Side-chain replacements in a minibinder against a DUF72 domain-containing protein

The target was a DUF72 domain-containing protein from a Gammaproteobacteria bacterium, possibly a single domain of the full protein.

Target sequence: MAGLVTVAGRLVIGARGWDHPQWAGSFFPDDLPEDWRLTYYSNEFSGVLVPVSLWRVADAKSVRAWKEAVAEEFLFYLEFGTAEDYRHVERTRQSLHPHFGGLVPPGPNIMHANEPWDLRKLGQRLTQLAGETGGAAEFAPGFFLAGYPPDIARLREVRLLTDLLML

Starting binder sequence: SLRFRERPRAIIAPLFKALIEFLKRRKARGGDGDDDDEEERPLKKKFIKKLQELRRELEEEEARERRR

Folding the sequences together gives this model.
Amino acid sequence: MAGLVTVAGRLVIGARGWDHPQWAGSFFPDDLPEDWRLTYYSNEFSGVLVPVSLWRVADAKSVRAWKEAVAEEFLFYLEFGTAEDYRHVERTRQSLHPHFGGLVPPGPNIMHANEPWDLRKLGQRLTQLAGETGGAAEFAPGFFLAGYPPDIARLREVRLLTDLLML
Amino acid sequence: SLRFRERPRAIIAPLFKALIEFLKRRKARGGDGDDDDEEERPLKKKFIKKLQELRRELEEEEARERRR
């Protein structure tokens, strides 16, 4: 096993949010109860970007329910937009332990639905993100696809691309 | 590979279907809608644990098949 290449620091690939009504009957099986959506999502993806509108108003009971819905390795990343969000972030960060993945500001970690789908540029972006170590390099950086709903087929393509790039 | 992701998904989907049918039958018997008895939390933890065990078993089986 000489020359072991560590896989620490690989990207977490996920969606912005898990509770998308448009996934009912497509990504989510028919009649999946709404309070099981996160569990179902977490069976395919190892992390999620929590929208600022969701975590900013979440109470301790809600955060506990999130943690109980997922396996031990699953990570929640918090979307971070404004200085006002800072007032709530530390409480939510502590409540998410040990499932806290990091804060995600606007920028390249979030891909929006209106961005061009260009695999060459996407590969370069993913490689750059995987090479970056944040100030709190305790956890892998994330790449998150947004949308209404986020495109699951595109998310699966991103995972295949990261496998091909050995990220 | 794609093969590993395809096989667990195909086996896990029926488990979620069975879970959904179980929850529907339990709700029909209870009758009081959104009750305060939070028995679903222990069920969810148990179900997640079973899914993890099943995934481990499938990965081990596939590893054995590749060696043959």

The site comprised a target helix bearing Trp36, Thr39, Tyr40, Asn43 and Glu44, the preceding loop around Pro33, the stretch from Lys67 to Ala71, and a helix carrying Arg156 and Arg159. The 68-residue binder faced it with two helices. Each variant was made from, and compared with, the best design so far, called the baseline. All structures and binding effects here are computational predictions that remain to be checked by experiment.

1. L23F and E40D were introduced together. Binder Leu23, in the first helix, had rested on target Pro33 and Trp36, while Glu40, in the second, had hydrogen-bonded to target Trp36 near the like-charged Asp35. The pair was predicted to be very harmful, and no reliable binding arrangement emerged. A bulkier ring or a shortened acid may have disturbed the fit around Trp36, but their effects could not be separated.

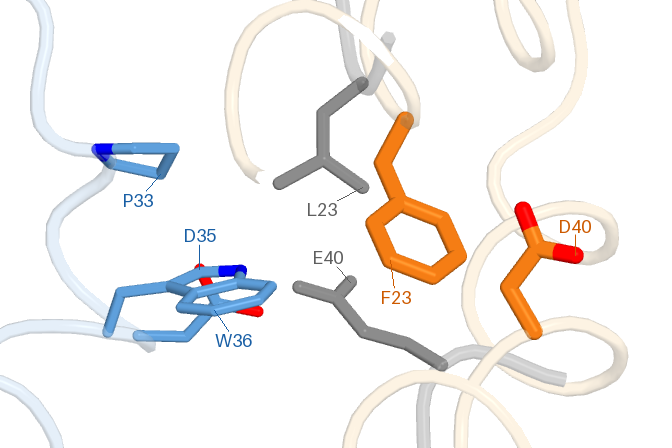
L23F and E40D near target Pro33, Asp35 and Trp36, with old side chains gray, new ones orange and target residues blue. Dashes in these pictures mark polar contacts in a single prediction; the text counts only contacts that most of the models share.

2. I20W replaced a first-helix isoleucine that lay against target Pro29, Asp31 and Leu32. The variant ranked higher and became the baseline. The tryptophan kept those contacts and also reached target Pro33 and Trp36, so broader packing may explain the gain. The binder shifted as well: its Phe16 met target Trp36, while its Arg9 and Lys24 lost salt bridges to target Glu44 and Asp31, respectively.

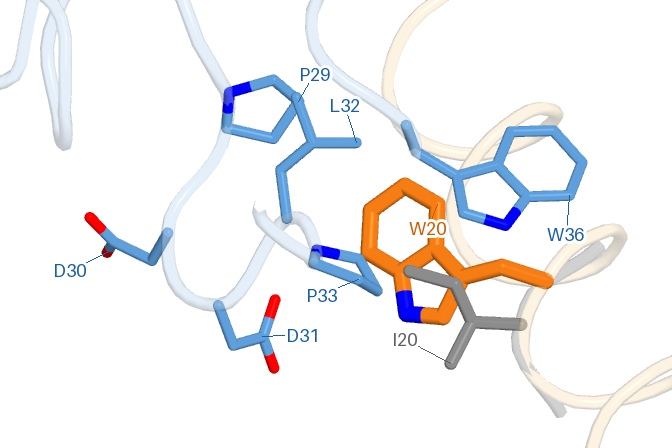
I20W beside target Pro29 to Pro33 and Trp36, with the old binder superimposed on the new pose.

3. W20F altered the same position, where binder Trp20 spanned the target loop and Trp36. This was predicted to destabilize the complex, and tryptophan was retained. Phenylalanine still touched target Pro33 and Trp36 but not Pro29, Asp31 or Leu32, and losing the loop contacts may have been costly in this setting.

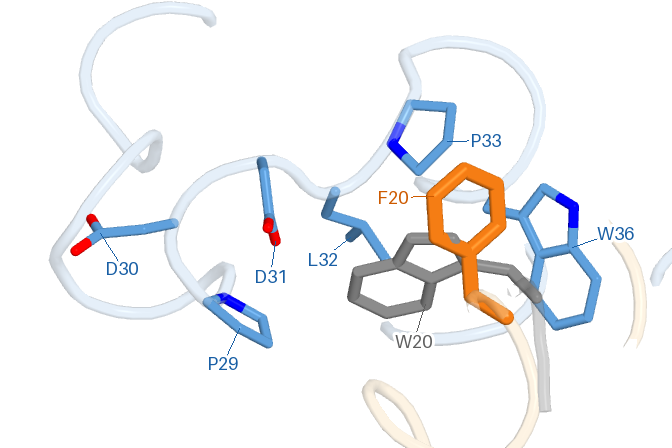
W20F beside target Pro29 to Pro33 and Trp36.

4. F47V changed a second-helix residue that had no consistent contact with the target in the baseline. The variant ranked far lower and could not be placed with confidence. Target contacts did not explain this; the phenylalanine may have supported the binder's own helix packing.

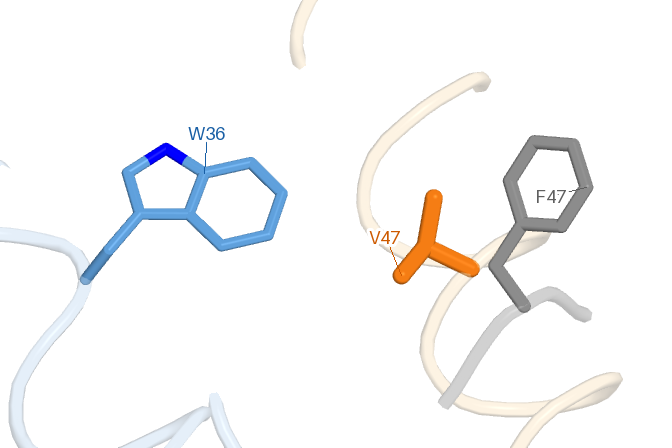
F47V near target Trp36.

5. I12L was combined with K45W. Binder Ile12, in the first helix, only grazed target Asn43, whereas Lys45, in the second, lay on target Glu68 and hydrogen-bonded to the backbone of Lys67 and Val70. Strong destabilization was predicted, with no dependable pose. Tryptophan could hardly reproduce the hydrogen bonds of a flexible amine, although I12L may also have contributed.

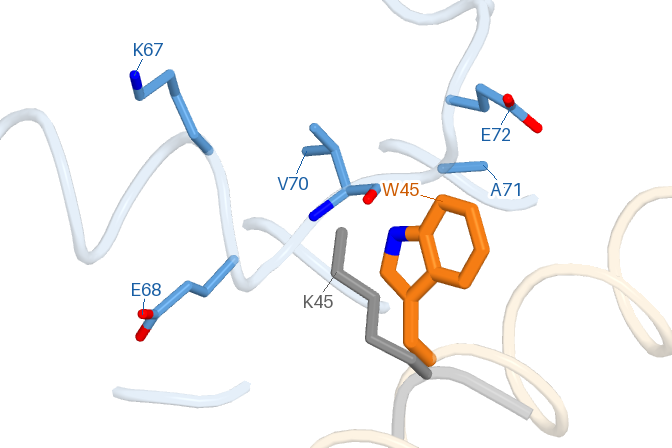
K45W near target Lys67, Glu68 and Val70 to Glu72, overlaid on the baseline pose.

6. R41Y replaced a second-helix arginine that both packed against target Glu68 and formed a salt bridge with it. The replacement was predicted to be very harmful, leaving the binder's position uncertain. Neutral tyrosine could not supply the charge pairing, a likely reason for the loss.

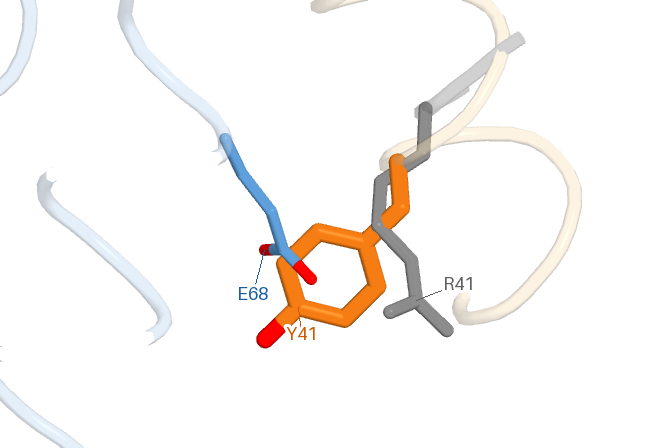
R41Y near target Glu68, overlaid on the baseline pose.

7. K45P was paired with R66K. Binder Lys45 had engaged target Glu68 and the neighboring backbone, and Arg66, near the binder's end, had only brushed target Leu160. This variant ranked far below the baseline and lacked a credible pose. Proline would remove the lysine's hydrogen bonds and could bend the helix, making it the likelier cause, though neither replacement was tested alone.

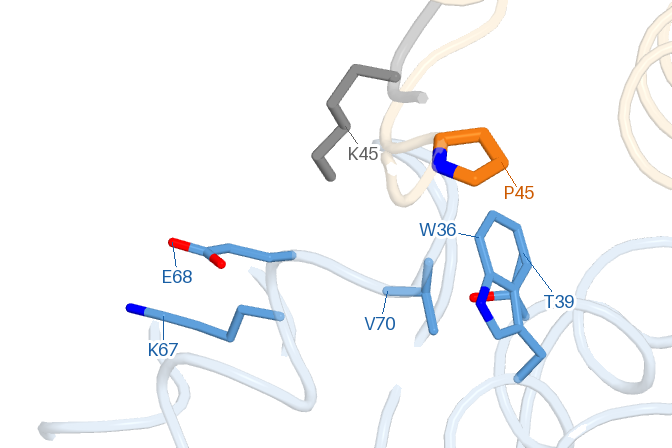
K45P near target Trp36, Thr39, Lys67, Glu68 and Val70.

8. I12V and R41F changed, respectively, the binder residue skimming target Asn43 and the one salt-bridged to target Glu68. Together they were predicted to destabilize the complex severely, and no trustworthy arrangement was found. Phenylalanine, like tyrosine, removed the positive charge at position 41, but the accompanying valine prevented assigning the loss to it.

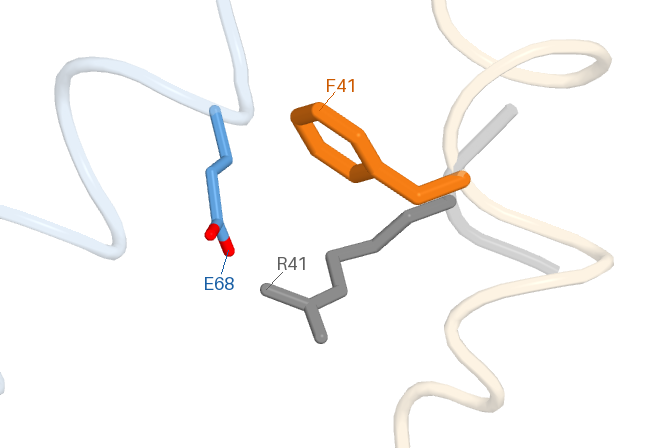
R41F near target Glu68, overlaid on the baseline pose.

9. E59K reversed the charge of a second-helix glutamate that formed a salt bridge with target Arg159. The ranking fell sharply, and the binder had no well-defined placement. Lysine probably turned an attraction to the arginine into repulsion.

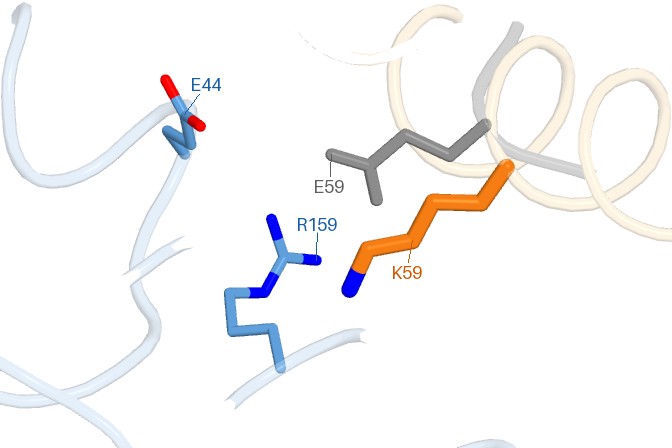
E59K near target Glu44 and Arg159, overlaid on the baseline pose.

10. L51I and E59H both lay in the second helix. The backbone of binder Leu51 had hydrogen-bonded to target Asn43, and Glu59 had paired with target Arg159. The combination was predicted to be highly harmful and gave no reliable pose. Histidine lacked the negative charge, consistent with a need for an acid there, but isoleucine's branching close to the backbone might also have strained the helix.

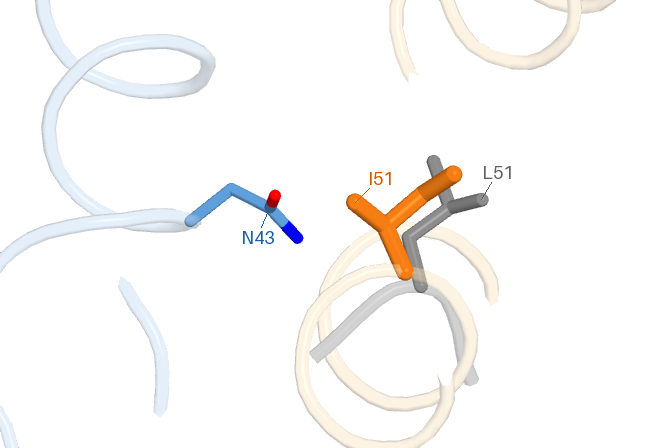
L51I near target Asn43, overlaid on the baseline pose.

11. L19P replaced a first-helix leucine that leaned on target Trp36. The variant ranked much lower, without a convincing bound structure. Proline cannot donate a helical backbone hydrogen bond, so it probably distorted the segment facing Trp36.

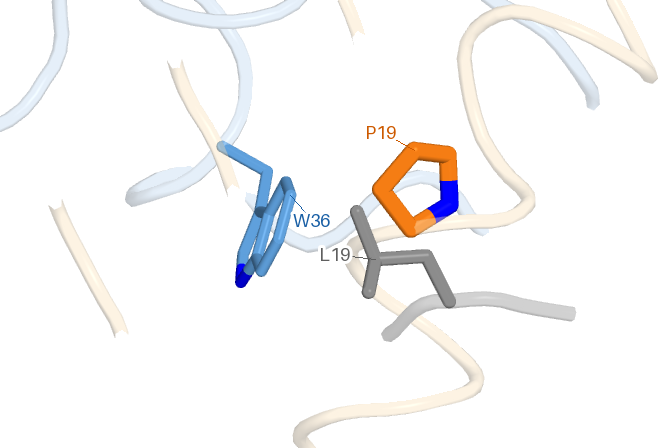
L19P near target Trp36, overlaid on the baseline pose.

12. R9E and L19I were made together in the first helix. Binder Arg9 had hydrogen-bonded to the backbone of target Ser26 while sitting near the like-charged Arg156, and Leu19 had packed against target Trp36. The pair was predicted to stabilize the complex, and both were carried forward. Glu9 formed a salt bridge with target Arg156, whereas Ile19 made only marginal contact with Trp36. Relief of charge repulsion was a plausible explanation, though this variant did not isolate it.

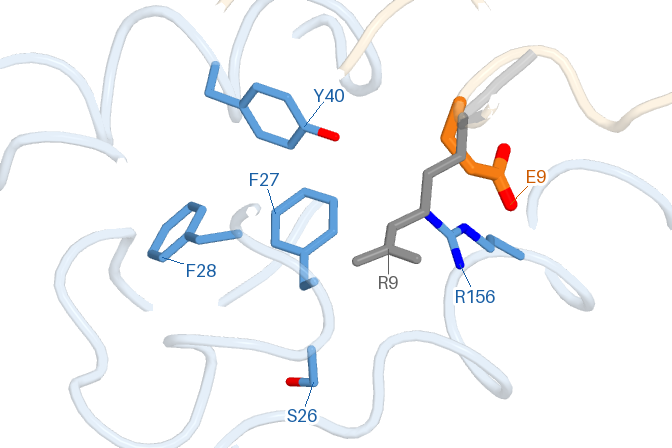
R9E near target Ser26, Phe27, Phe28, Tyr40 and Arg156.

13. W20I restored the original residue at binder position 20, where the tryptophan by now touched only target Pro33 and Trp36. The replacement was predicted to be helpful and entered the baseline. Isoleucine kept the same partners, and binder Ala13 lost contact with target Tyr40, so the contacts did not account for the gain. The preference at position 20 apparently depended on the rest of the binder.

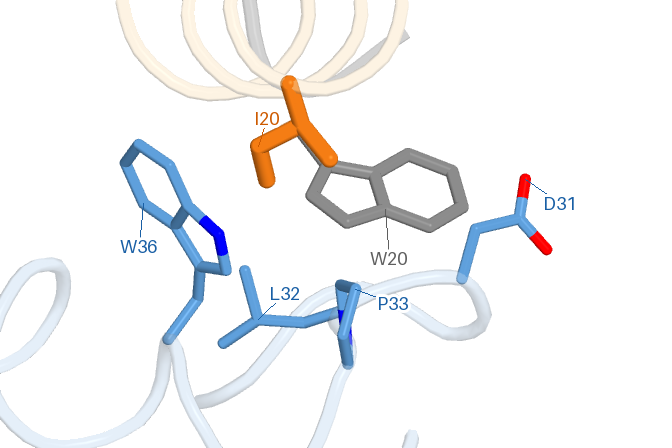
W20I beside target Asp31, Leu32, Pro33 and Trp36.

14. F16H replaced a first-helix phenylalanine nestled among target Trp36, Thr39, Tyr40 and Asn43. A large destabilization was predicted. The binder adopted a different pose, in which histidine packed against and hydrogen-bonded to target Tyr40 alone. The smaller, more polar ring seemed a poor substitute in this partly aromatic patch.

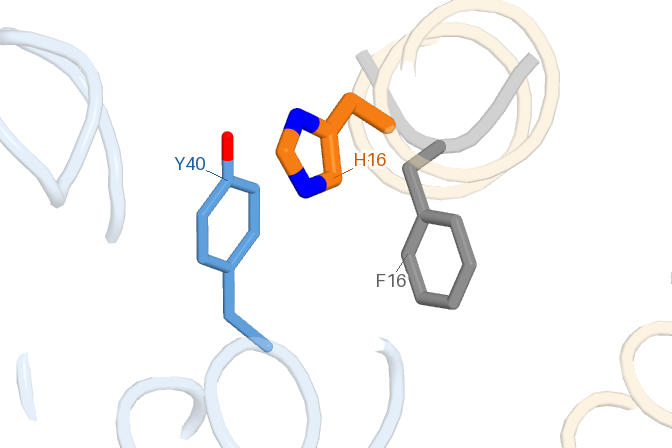
F16H beside target Tyr40, with the old binder superimposed on the new pose.

15. I12V, this time alone, shortened the binder side chain that lightly touched target Asn43. It ranked far lower and yielded no dependable pose. So slight a contact offered little explanation, and a role within the binder was possible. The result also meant that R41F need not have caused the loss in variant 8.

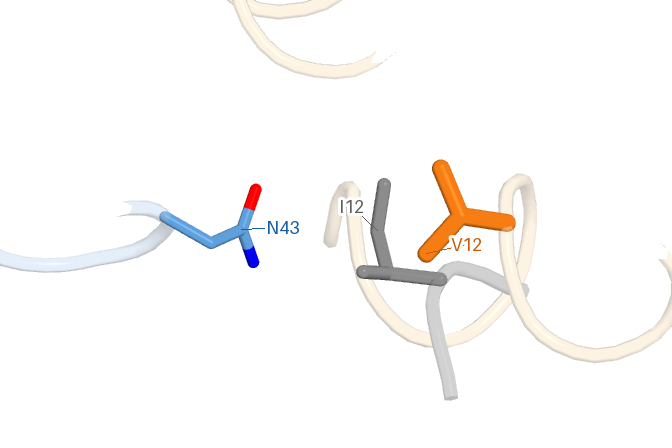
I12V near target Asn43.

16. E9R returned arginine to binder position 9, where glutamate was salt-bridged to target Arg156 but close to the like-charged Glu44. The reversal was predicted to be very harmful. Arginine paired with Glu44 and sat near Arg156, and the binder shifted. Its Arg5 gained a salt bridge to target Asp163, but Phe16 lost target Trp36, and Ile20 lost both Pro33 and Trp36. Pairing with Arg156 thus appeared to support the better-packed arrangement.

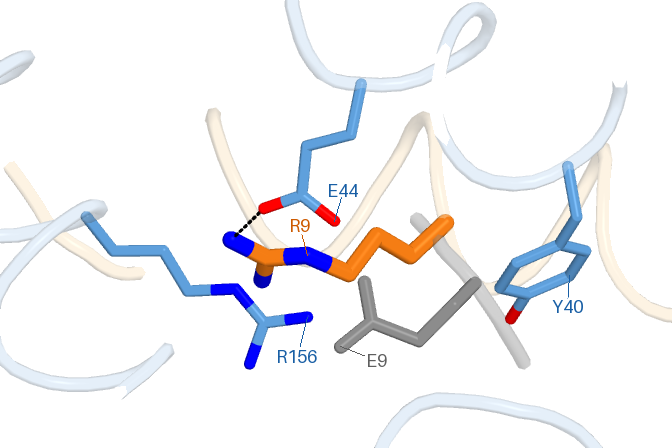
E9R near target Tyr40, Glu44 and Arg156.

17. F16H was combined with E40D. Binder Phe16 had packed against target Trp36, Thr39, Tyr40 and Asn43, while binder Glu40 no longer had a persistent target contact. The variant ranked far lower, and its placement was unresolved. F16H alone had already produced a large predicted loss, so the effect of E40D remained unknown.

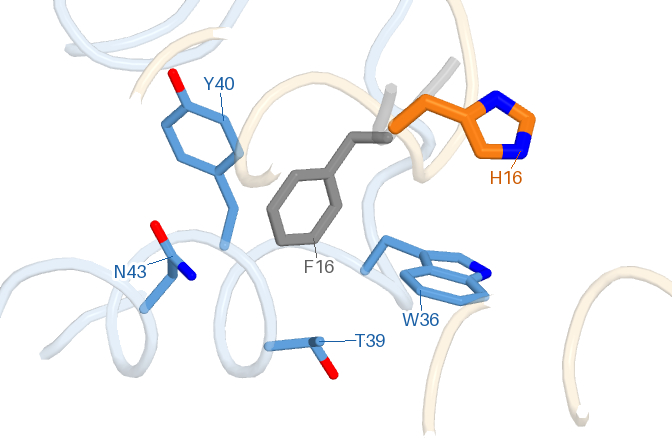
F16H near target Trp36, Thr39, Tyr40 and Asn43, overlaid on the baseline pose.

The best design was variant 13, which differed from the start only by R9E and L19I. It ranked far higher than the starting binder, and its interface was predicted with confidence.

Final binder sequence: SLRFRERPEAIIAPLFKAIIEFLKRRKARGGDGDDDDEEERPLKKKFIKKLQELRRELEEEEARERRR

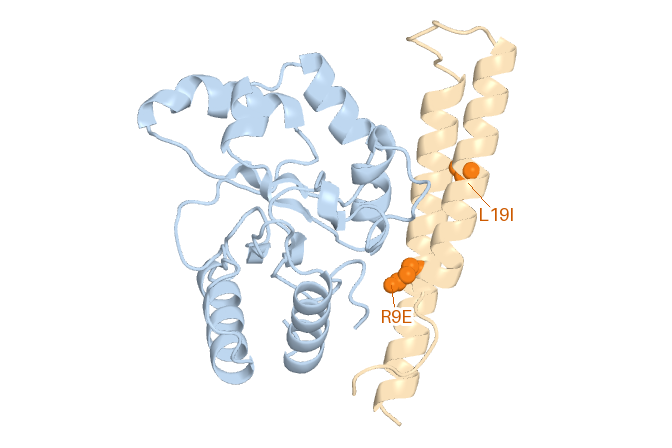
The whole final complex, with the target pale blue, the binder pale orange and side chains that differ from the start as orange spheres.

Overall, the predictions favored a hydrophobic center flanked by matched charges. Binder Phe16 covered target Trp36, Thr39, Tyr40 and Asn43, with binder Ile20, Leu23 and Lys44 also against Trp36, and Ile48 against target Thr39, Ala69 and Ala71. A nonpolar ring was preferred at position 16, while isoleucine or tryptophan suited position 20 depending on context.

Around this center, the models favored acids at binder positions 9 and 59, facing target Arg156 and Arg159, and long basic side chains at 41 and 45, facing target Glu68 and the nearby backbone. Binder Lys17 and Arg55 added salt bridges to target Asp31 and Glu44, respectively, though neither was varied. The predictions argued against reversing or removing the tested charges, placing proline in either helix, using histidine at 16, and shrinking binder Ile12 or Phe47 to valine, even though those residues made little contact with the target.